User: How can a helical minibinder grip a site made mostly of loops, where charged side chains lie among greasy ones? The target is the sulfur reduction protein DsrE from Actinomycetota.

Target: MSETLLFCNSHGADDPERATVPFIAAATAAVSGRTAVVVCTVEAVNLGVPGVADGIEEQGMPPLGDLVRQFTDAGGEIWLCSACALKRDITGDMELVPGATIVGAARIVEALTEGRAITLA

Starting binder: HSLADDSPEELEEKLEKLKSIAENYLRNAKAFVDNAKELEAVLKGEDPKGKGKGNESRPQRIKRLVANMANYARRMAAHITGAKKILA

The two are predicted to dock like this:
Amino acid sequence: MSETLLFCNSHGADDPERATVPFIAAATAAVSGRTAVVVCTVEAVNLGVPGVADGIEEQGMPPLGDLVRQFTDAGGEIWLCSACALKRDITGDMELVPGATIVGAARIVEALTEGRAITLA
Amino acid sequence: HSLADDSPEELEEKLEKLKSIAENYLRNAKAFVDNAKELEAVLKGEDPKGKGKGNESRPQRIKRLVANMANYARRMAAHITGAKKILA
């Protein structure tokens, strides 16, 4: 069975550097043909809203919107924690960034039994 | 395939989604207004209770309130797009 790589991210506009690092790694993994997921919690669920990532750039790093598009274009998935999304009135019936879906804890736990997870920043 | 061709069951499902979208849109609009009111007070030289963040400066507070309003506006737009797709 293929091994899924889960990259945990809890930051968005609140911390551009910490929001960007997971996507650098995840985009690299997806472009290399690996099954990769970015799991967004807390502030990172905002990255599922179209336009949000385009406003995030850490000096000396790639613009986050470009990394997100590169990642999803390569088949990467963005998982938005359902509790965190609901708290922020982000739902699956609204427009989401291509490749983004809202998932509950059960799906995340299932993925951990099938793959590997890391929090880089 | 138009809404007129949907079965009653299909229409009922779409209606539940549209109601949820409308409710979430309204919550985001209220959050936008709340932040706009706080921003107005801050710009008038006031220090509205319960909304400051730690050692946040007045310029940092203004930046945060504007960023929040931009984010709520983006969520409102995303909900409108979702509703348009259901109604198409």
């Amino acid at each position: 069975m293929s091994e899924t790589l889960l990259f945990c991210n809890s930051h968005g506009a609140d911390d551009p550097e910490r929001a960007t690092v997971p996507f650098i790694a995840a985009a690299t993994a997806a472009v290399s043909g690996r099954t990769a997921v970015v799991v967004c919690t807390v502030e990172a669920v905002n990255l599922g809203v179209p336009g949000v990532a385009d406003g995030i750039e850490e000096q000396g790093m790639p613009p986050l919107g470009d990394l997100v598009r590169q990642f999803t274009d390569a088949g990467g998935e963005i998982w938005l924690c359902s509790a965190c999304a609901l708290k922020r009135d982000i739902t699956g019936d609204m427009e989401l960034v291509p490749g983004a879906t809202i998932v509950g804890a059960a799906r995340i736990v299932e993925a951990l039994t099938e793959g590997r997870a890391i929090t880089l920043a | 395939h138009s809404l007129a061709d949907d079965s009653p069951e299909e229409l009922e499902e779409k209606l539940e989604k549209l109601k949820s979208i409308a409710e979430n849109y309204l919550r985001n609009a209220k959050a936008f207004v709340d932040n706009a009111k706080e921003l107005e007070a801050v710009l008038k030289g006031e220090d509205p209770k319960g909304k400051g963040k730690g050692n946040e400066s007045r310029p940092q507070r203004i930046k945060r309130l504007v960023a929040n309003m931009a984010n709520y506006a983006r969520r409102m737009a995303a909900h409108i797009t979702g509703a348009k797709k259901i109604l198409a």

Model: It must bury nonpolar surface while leaving polar groups with partners or water. Every structure here is modelled, and every verdict on binding is a prediction from that modelled interface, not a measurement. The binder's first helix faces target D89 and D93, while its second crosses the stretches N46 to V52 and R88 to E95. Each trial is compared with the parent, the best design so far.

User: Binder R75, on the second helix, hydrogen-bonds to target N46 and the R88 backbone, and touches V49 and the like-charged R88. Does R75E weaken or strengthen binding?

Model: It is predicted to weaken it greatly, leaving no reliable pose. Glutamate might attract R88, but cannot donate arginine's hydrogen bonds, which probably matter more.

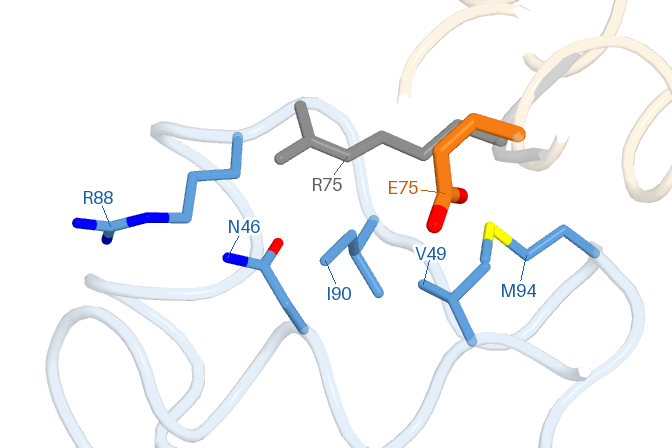
R75E laid onto the parent's pose near target N46, V49 and R88, with the old side chain gray, the new one orange and target residues blue. Here and below, any dashes link polar atoms that lie close in one sampled model; the text counts only contacts that most of the models share.

User: Binder G82, on the same helix, only grazes target D93, M94 and E95. Does G82D improve recognition?

Model: No, predicted recognition worsens sharply, with no trustworthy placement. Aspartate likely brings both bulk and negative charge into a narrow gap between acids.

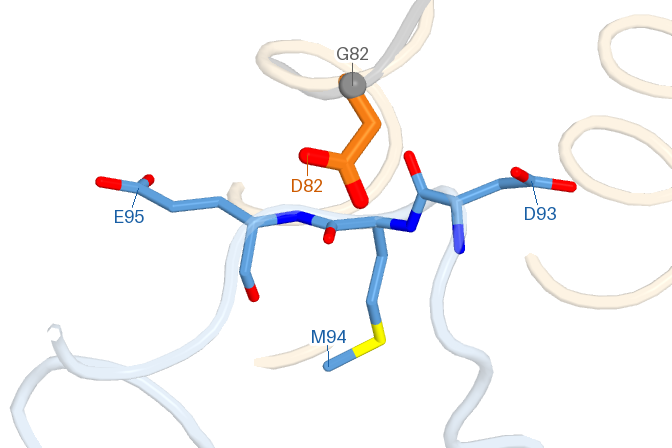
G82D laid onto the parent's pose near target D93, M94 and E95.

User: Binder R27, on the first helix, forms a salt bridge with target D89. How would R27H change the interaction?

Model: It would be expected to weaken it, and the pose becomes uncertain. Histidine, shorter and mostly neutral, probably cannot keep that bridge.

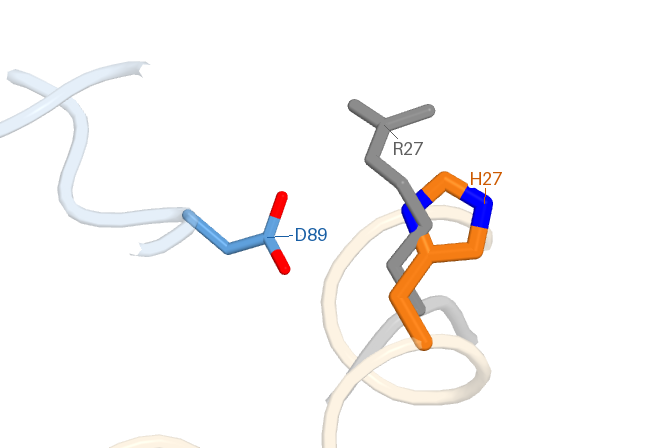
R27H beside target D89.

User: Binder A78, on the second helix, rests against target M94 and E95, with a backbone-to-backbone hydrogen bond to E95. Does A78V weaken or strengthen binding?

Model: It weakens predicted binding, and no dependable pose emerges. Branched valine may crowd a spot where the backbones approach closely.

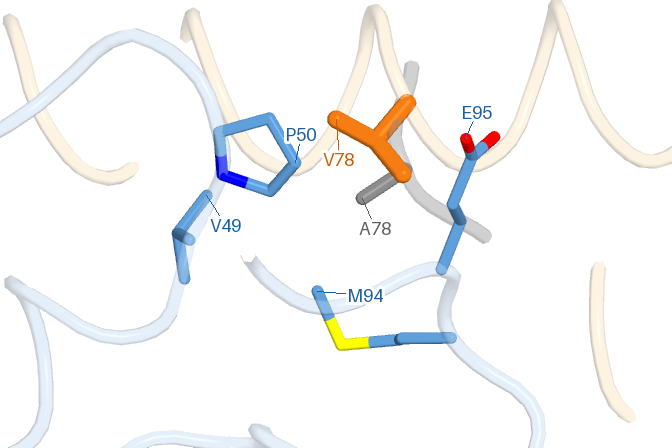
A78V among target V49, P50, M94 and E95.

User: Binder I21, on the first helix, leans against target D93. Does I21N improve recognition?

Model: No, modelled recognition worsens, and the placement is doubtful. Asparagine offers less nonpolar surface and suits helices less well, either of which could explain it.

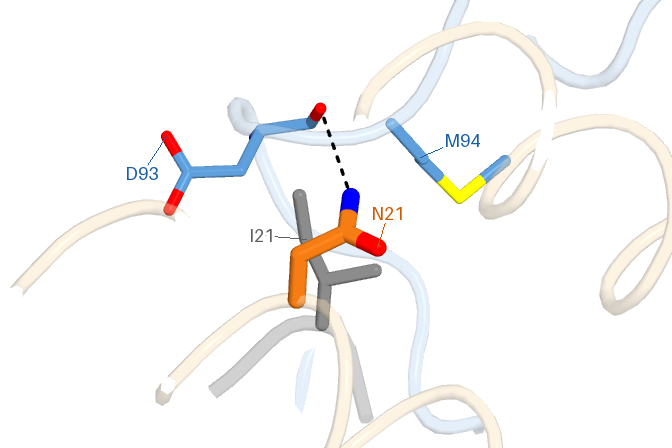
I21N near target D93 and M94.

User: Binder R74, on the second helix, lies over target G51 and V52. How would R74F change the interaction?

Model: It would strengthen it greatly, by prediction, so this becomes the parent. F74 covers the same residues, while binder N71 now touches target N46 and binder R75 reaches I90. This uncharged patch likely suits a hydrophobic ring better than a charge that is costly to bury.

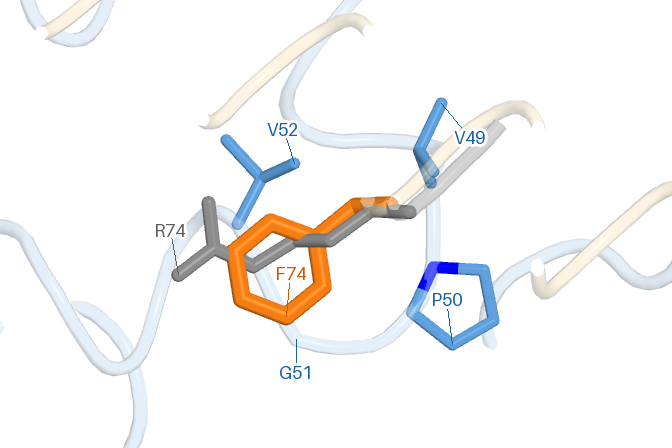
R74F near target V49, P50, G51 and V52.

User: Binder R27 still pairs with target D89. Does R27V weaken or strengthen binding?

Model: Predicted binding weakens severely, with no convincing pose. Like histidine, valine lacks arginine's reach and steady charge, which suggests the salt bridge matters.

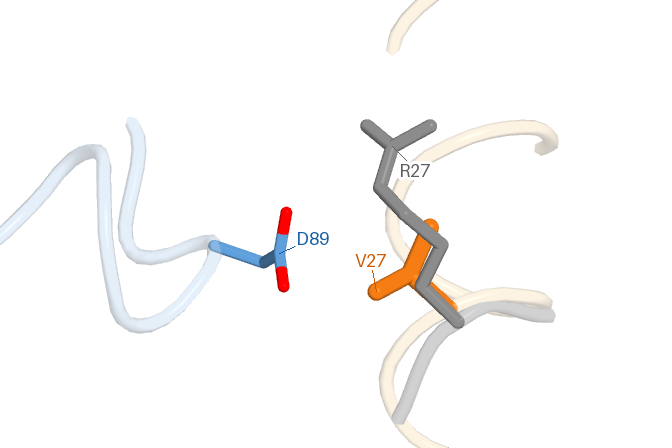
R27V beside target D89.

User: Does A78E, replacing the binder alanine against target M94 and E95, improve recognition?

Model: No, computed recognition is far poorer, and the binder cannot be placed reliably. Glutamate probably crowds the site and may also repel E95.

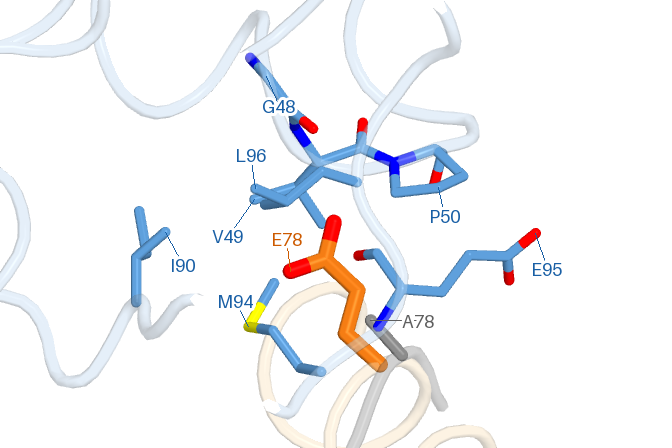
A78E laid onto the parent's pose near target V49, P50, M94 and E95.

User: Binder N71, on the second helix, touches target N46. How would N71I change the interaction?

Model: The prediction is a much stronger interaction, and the new parent carries both R74F and N71I. I71 touches N46 and also V52, plausibly extending the hydrophobic cover beside F74. Elsewhere, binder N28 gains a hydrogen bond to target D89, binder R27 keeps its bridge but loses its packing there, and binder R75 leaves I90.

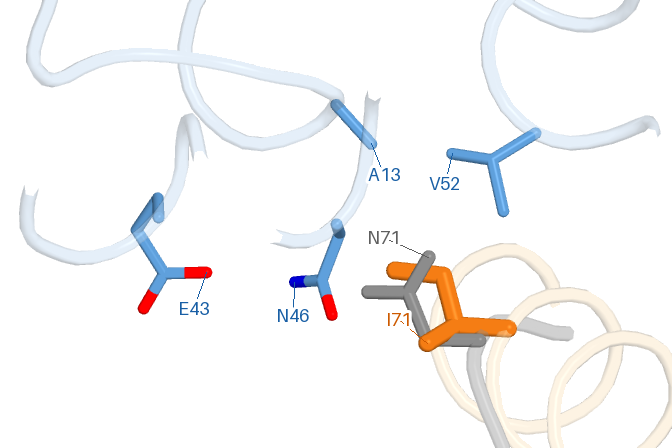
N71I among target A13, E43, N46 and V52.

User: Binder S57 sits in a loop with no lasting target contact. Does S57G weaken or strengthen binding?

Model: Neither; predicted binding is about steady, and the parent stays. Glycine makes no lasting contact either, as fits a position away from the interface.

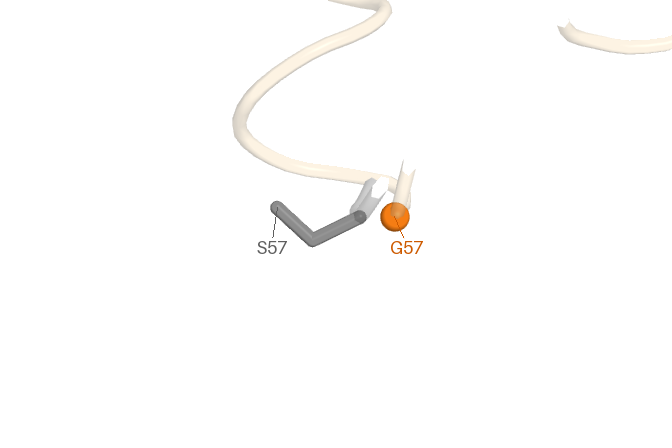
S57G, with no target residue close enough to draw.

User: Does R75Y, replacing the binder arginine that bonds to target N46 and the R88 backbone, improve recognition?

Model: No, expected recognition falls steeply, without a credible pose. Tyrosine's rigid ring and single hydroxyl seem no better than glutamate at reproducing those bonds.

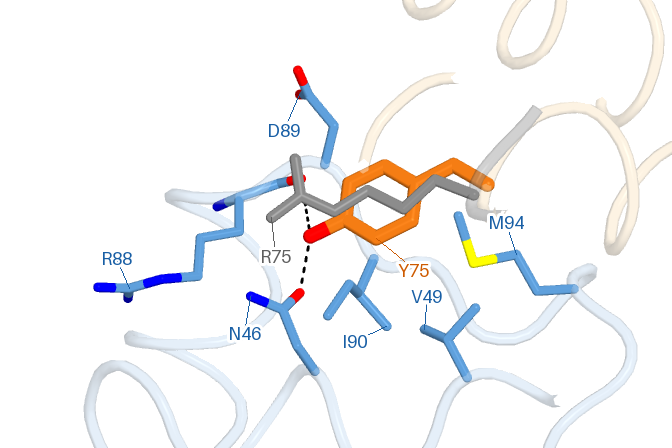
R75Y near target N46, V49, R88 and D89.

User: Binder F74 covers target G51 and V52. How would F74M change the interaction?

Model: It likely wouldn't change the predicted interaction much, so F74 stays. Methionine touches the same pair, suggesting that a ring is not essential.

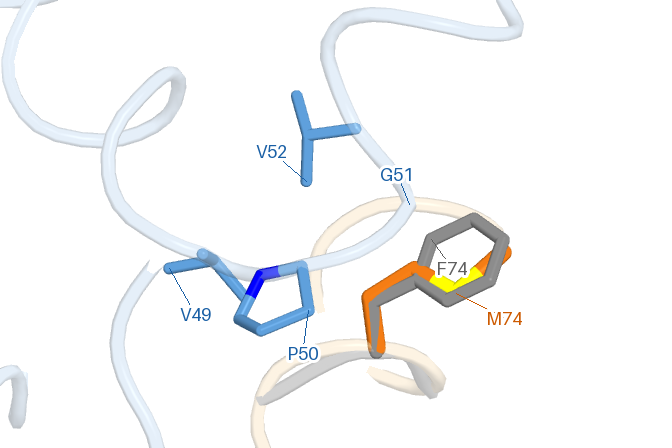
F74M near target G51 and V52.

User: Does G82Q, at the binder glycine skimming target D93, M94 and E95, weaken or strengthen binding?

Model: It weakens it greatly in the model. Q82 presses on D93 and M94, but binder I21 loses D93. Even a neutral side chain appears to wedge the partners apart.

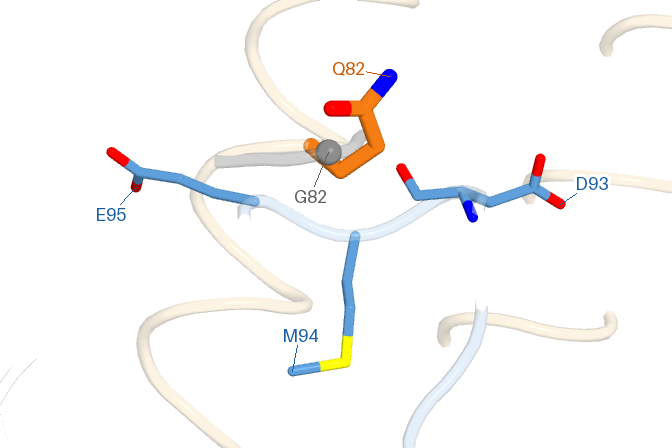
G82Q near target D93, M94 and E95.

User: Does A78Y, where the binder's methyl group meets target M94 and E95, improve recognition?

Model: No, predicted recognition worsens greatly. Y78 keeps both contacts and adds P50, but binder T81 loses target E95. The ring probably displaces the neighboring helical turn.

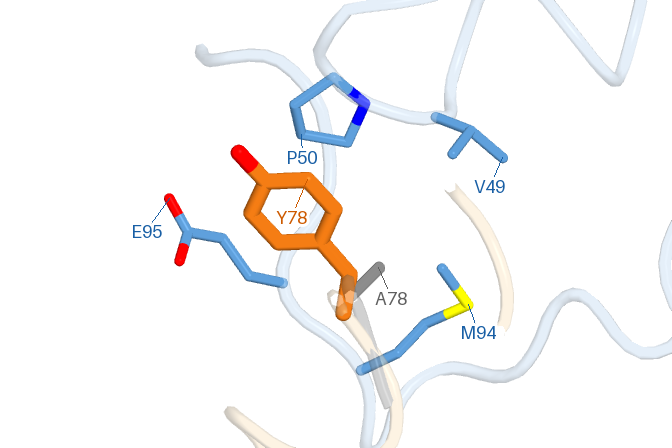
Y78 from A78Y among target V49, P50, M94 and E95.

User: How would F74L, replacing the binder ring over target G51 and V52, change the interaction?

Model: Little change is expected, and the parent is kept. Leucine covers both residues, so sizeable nonpolar side chains seem broadly interchangeable here.

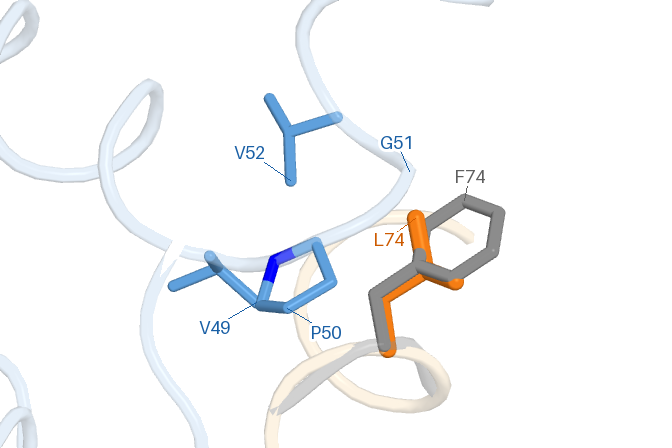
F74L near target G51 and V52.

User: Binder G82 just brushes target D93, M94 and E95. Does G82L weaken or strengthen binding?

Model: It weakens computed binding, though less than glutamine does. L82 meets D93 and M94, but binder K17 and I21 lose D93, and binder A78 loses its backbone bond to E95. Bulk is the likely problem common to all the replacements tried here.

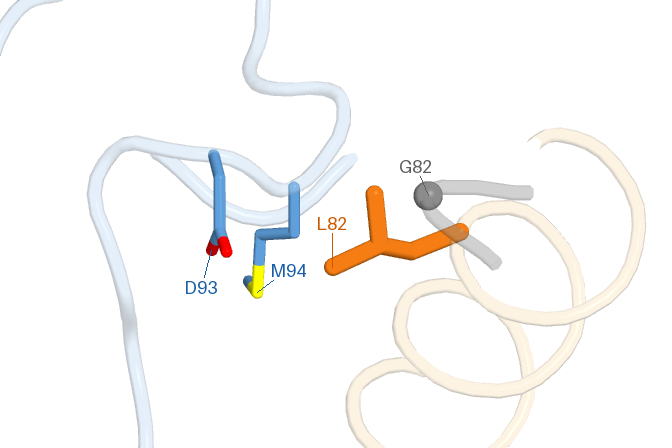
G82L near target D93 and M94.

User: Binder K17, on the first helix, touches target D93. Does K17R improve recognition?

Model: No; predicted recognition is essentially unaffected, so K17 stays. Arginine keeps the contact and adds a salt bridge to D93. The contacts don't explain why that brings no gain.

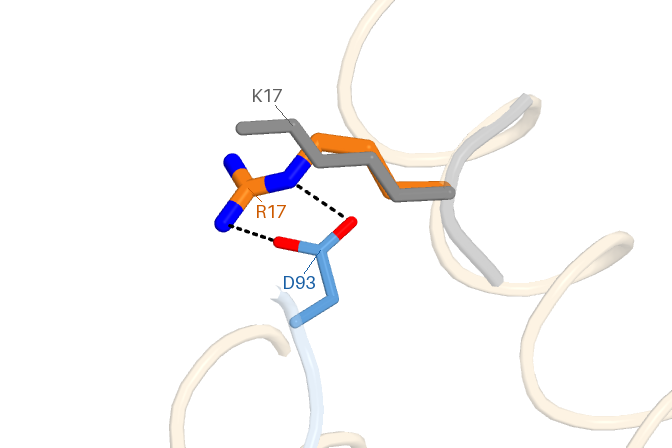
K17R beside target D93.

User: How would A78L, at the binder alanine next to target M94 and E95, change the interaction?

Model: It would be expected to weaken it greatly. L78 adds target V49, but binder K17 and I21 lose D93, and binder I71 loses V52. As with the other larger residues here, the binder probably can no longer seat closely.

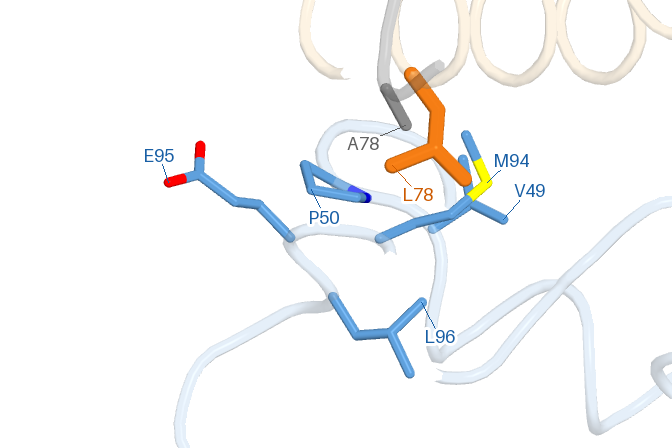
A78L among target V49, P50, M94 and E95.

User: Which design is best overall?

Model: The one carrying R74F and N71I, which has a confidently modelled interface and is predicted to bind far better than the start.

Final binder: HSLADDSPEELEEKLEKLKSIAENYLRNAKAFVDNAKELEAVLKGEDPKGKGKGNESRPQRIKRLVANMAIYAFRMAAHITGAKKILA

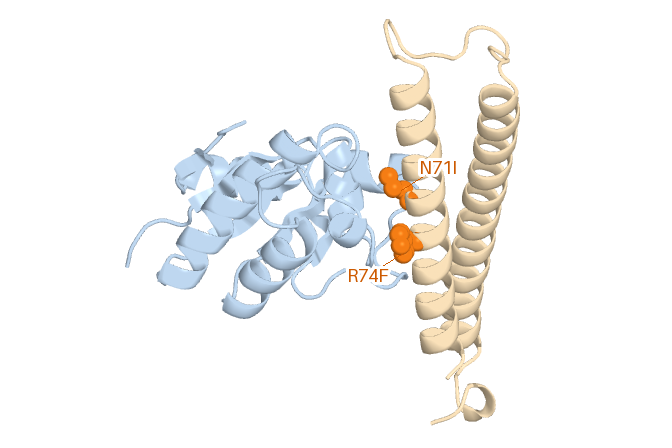
The final complex, with the target pale blue, the binder pale orange and the changed side chains I71 and F74 as orange spheres.

User: What does this target want from a binder?

Model: The predictions favor hydrophobic cover around target G51 and V52: isoleucine at binder position 71, and phenylalanine, methionine or leucine at 74. They favor arginine at 75, bonding to target N46 and the R88 backbone, and at 27, bridging to D89. Isoleucine at 21 and either lysine or arginine at 17 suit the contact with target D93. Binder N24, N28 and H79 also meet D89, and T81 meets E95, though no trial replaces them.

Along target D93 to E95, the predictions favor the smallest residues, alanine at binder 78 and glycine at 82. Avoid adding bulk at either, whether acidic, polar or greasy, and avoid trading away R27 or R75. A new contact is worth little if making it costs the close fit elsewhere.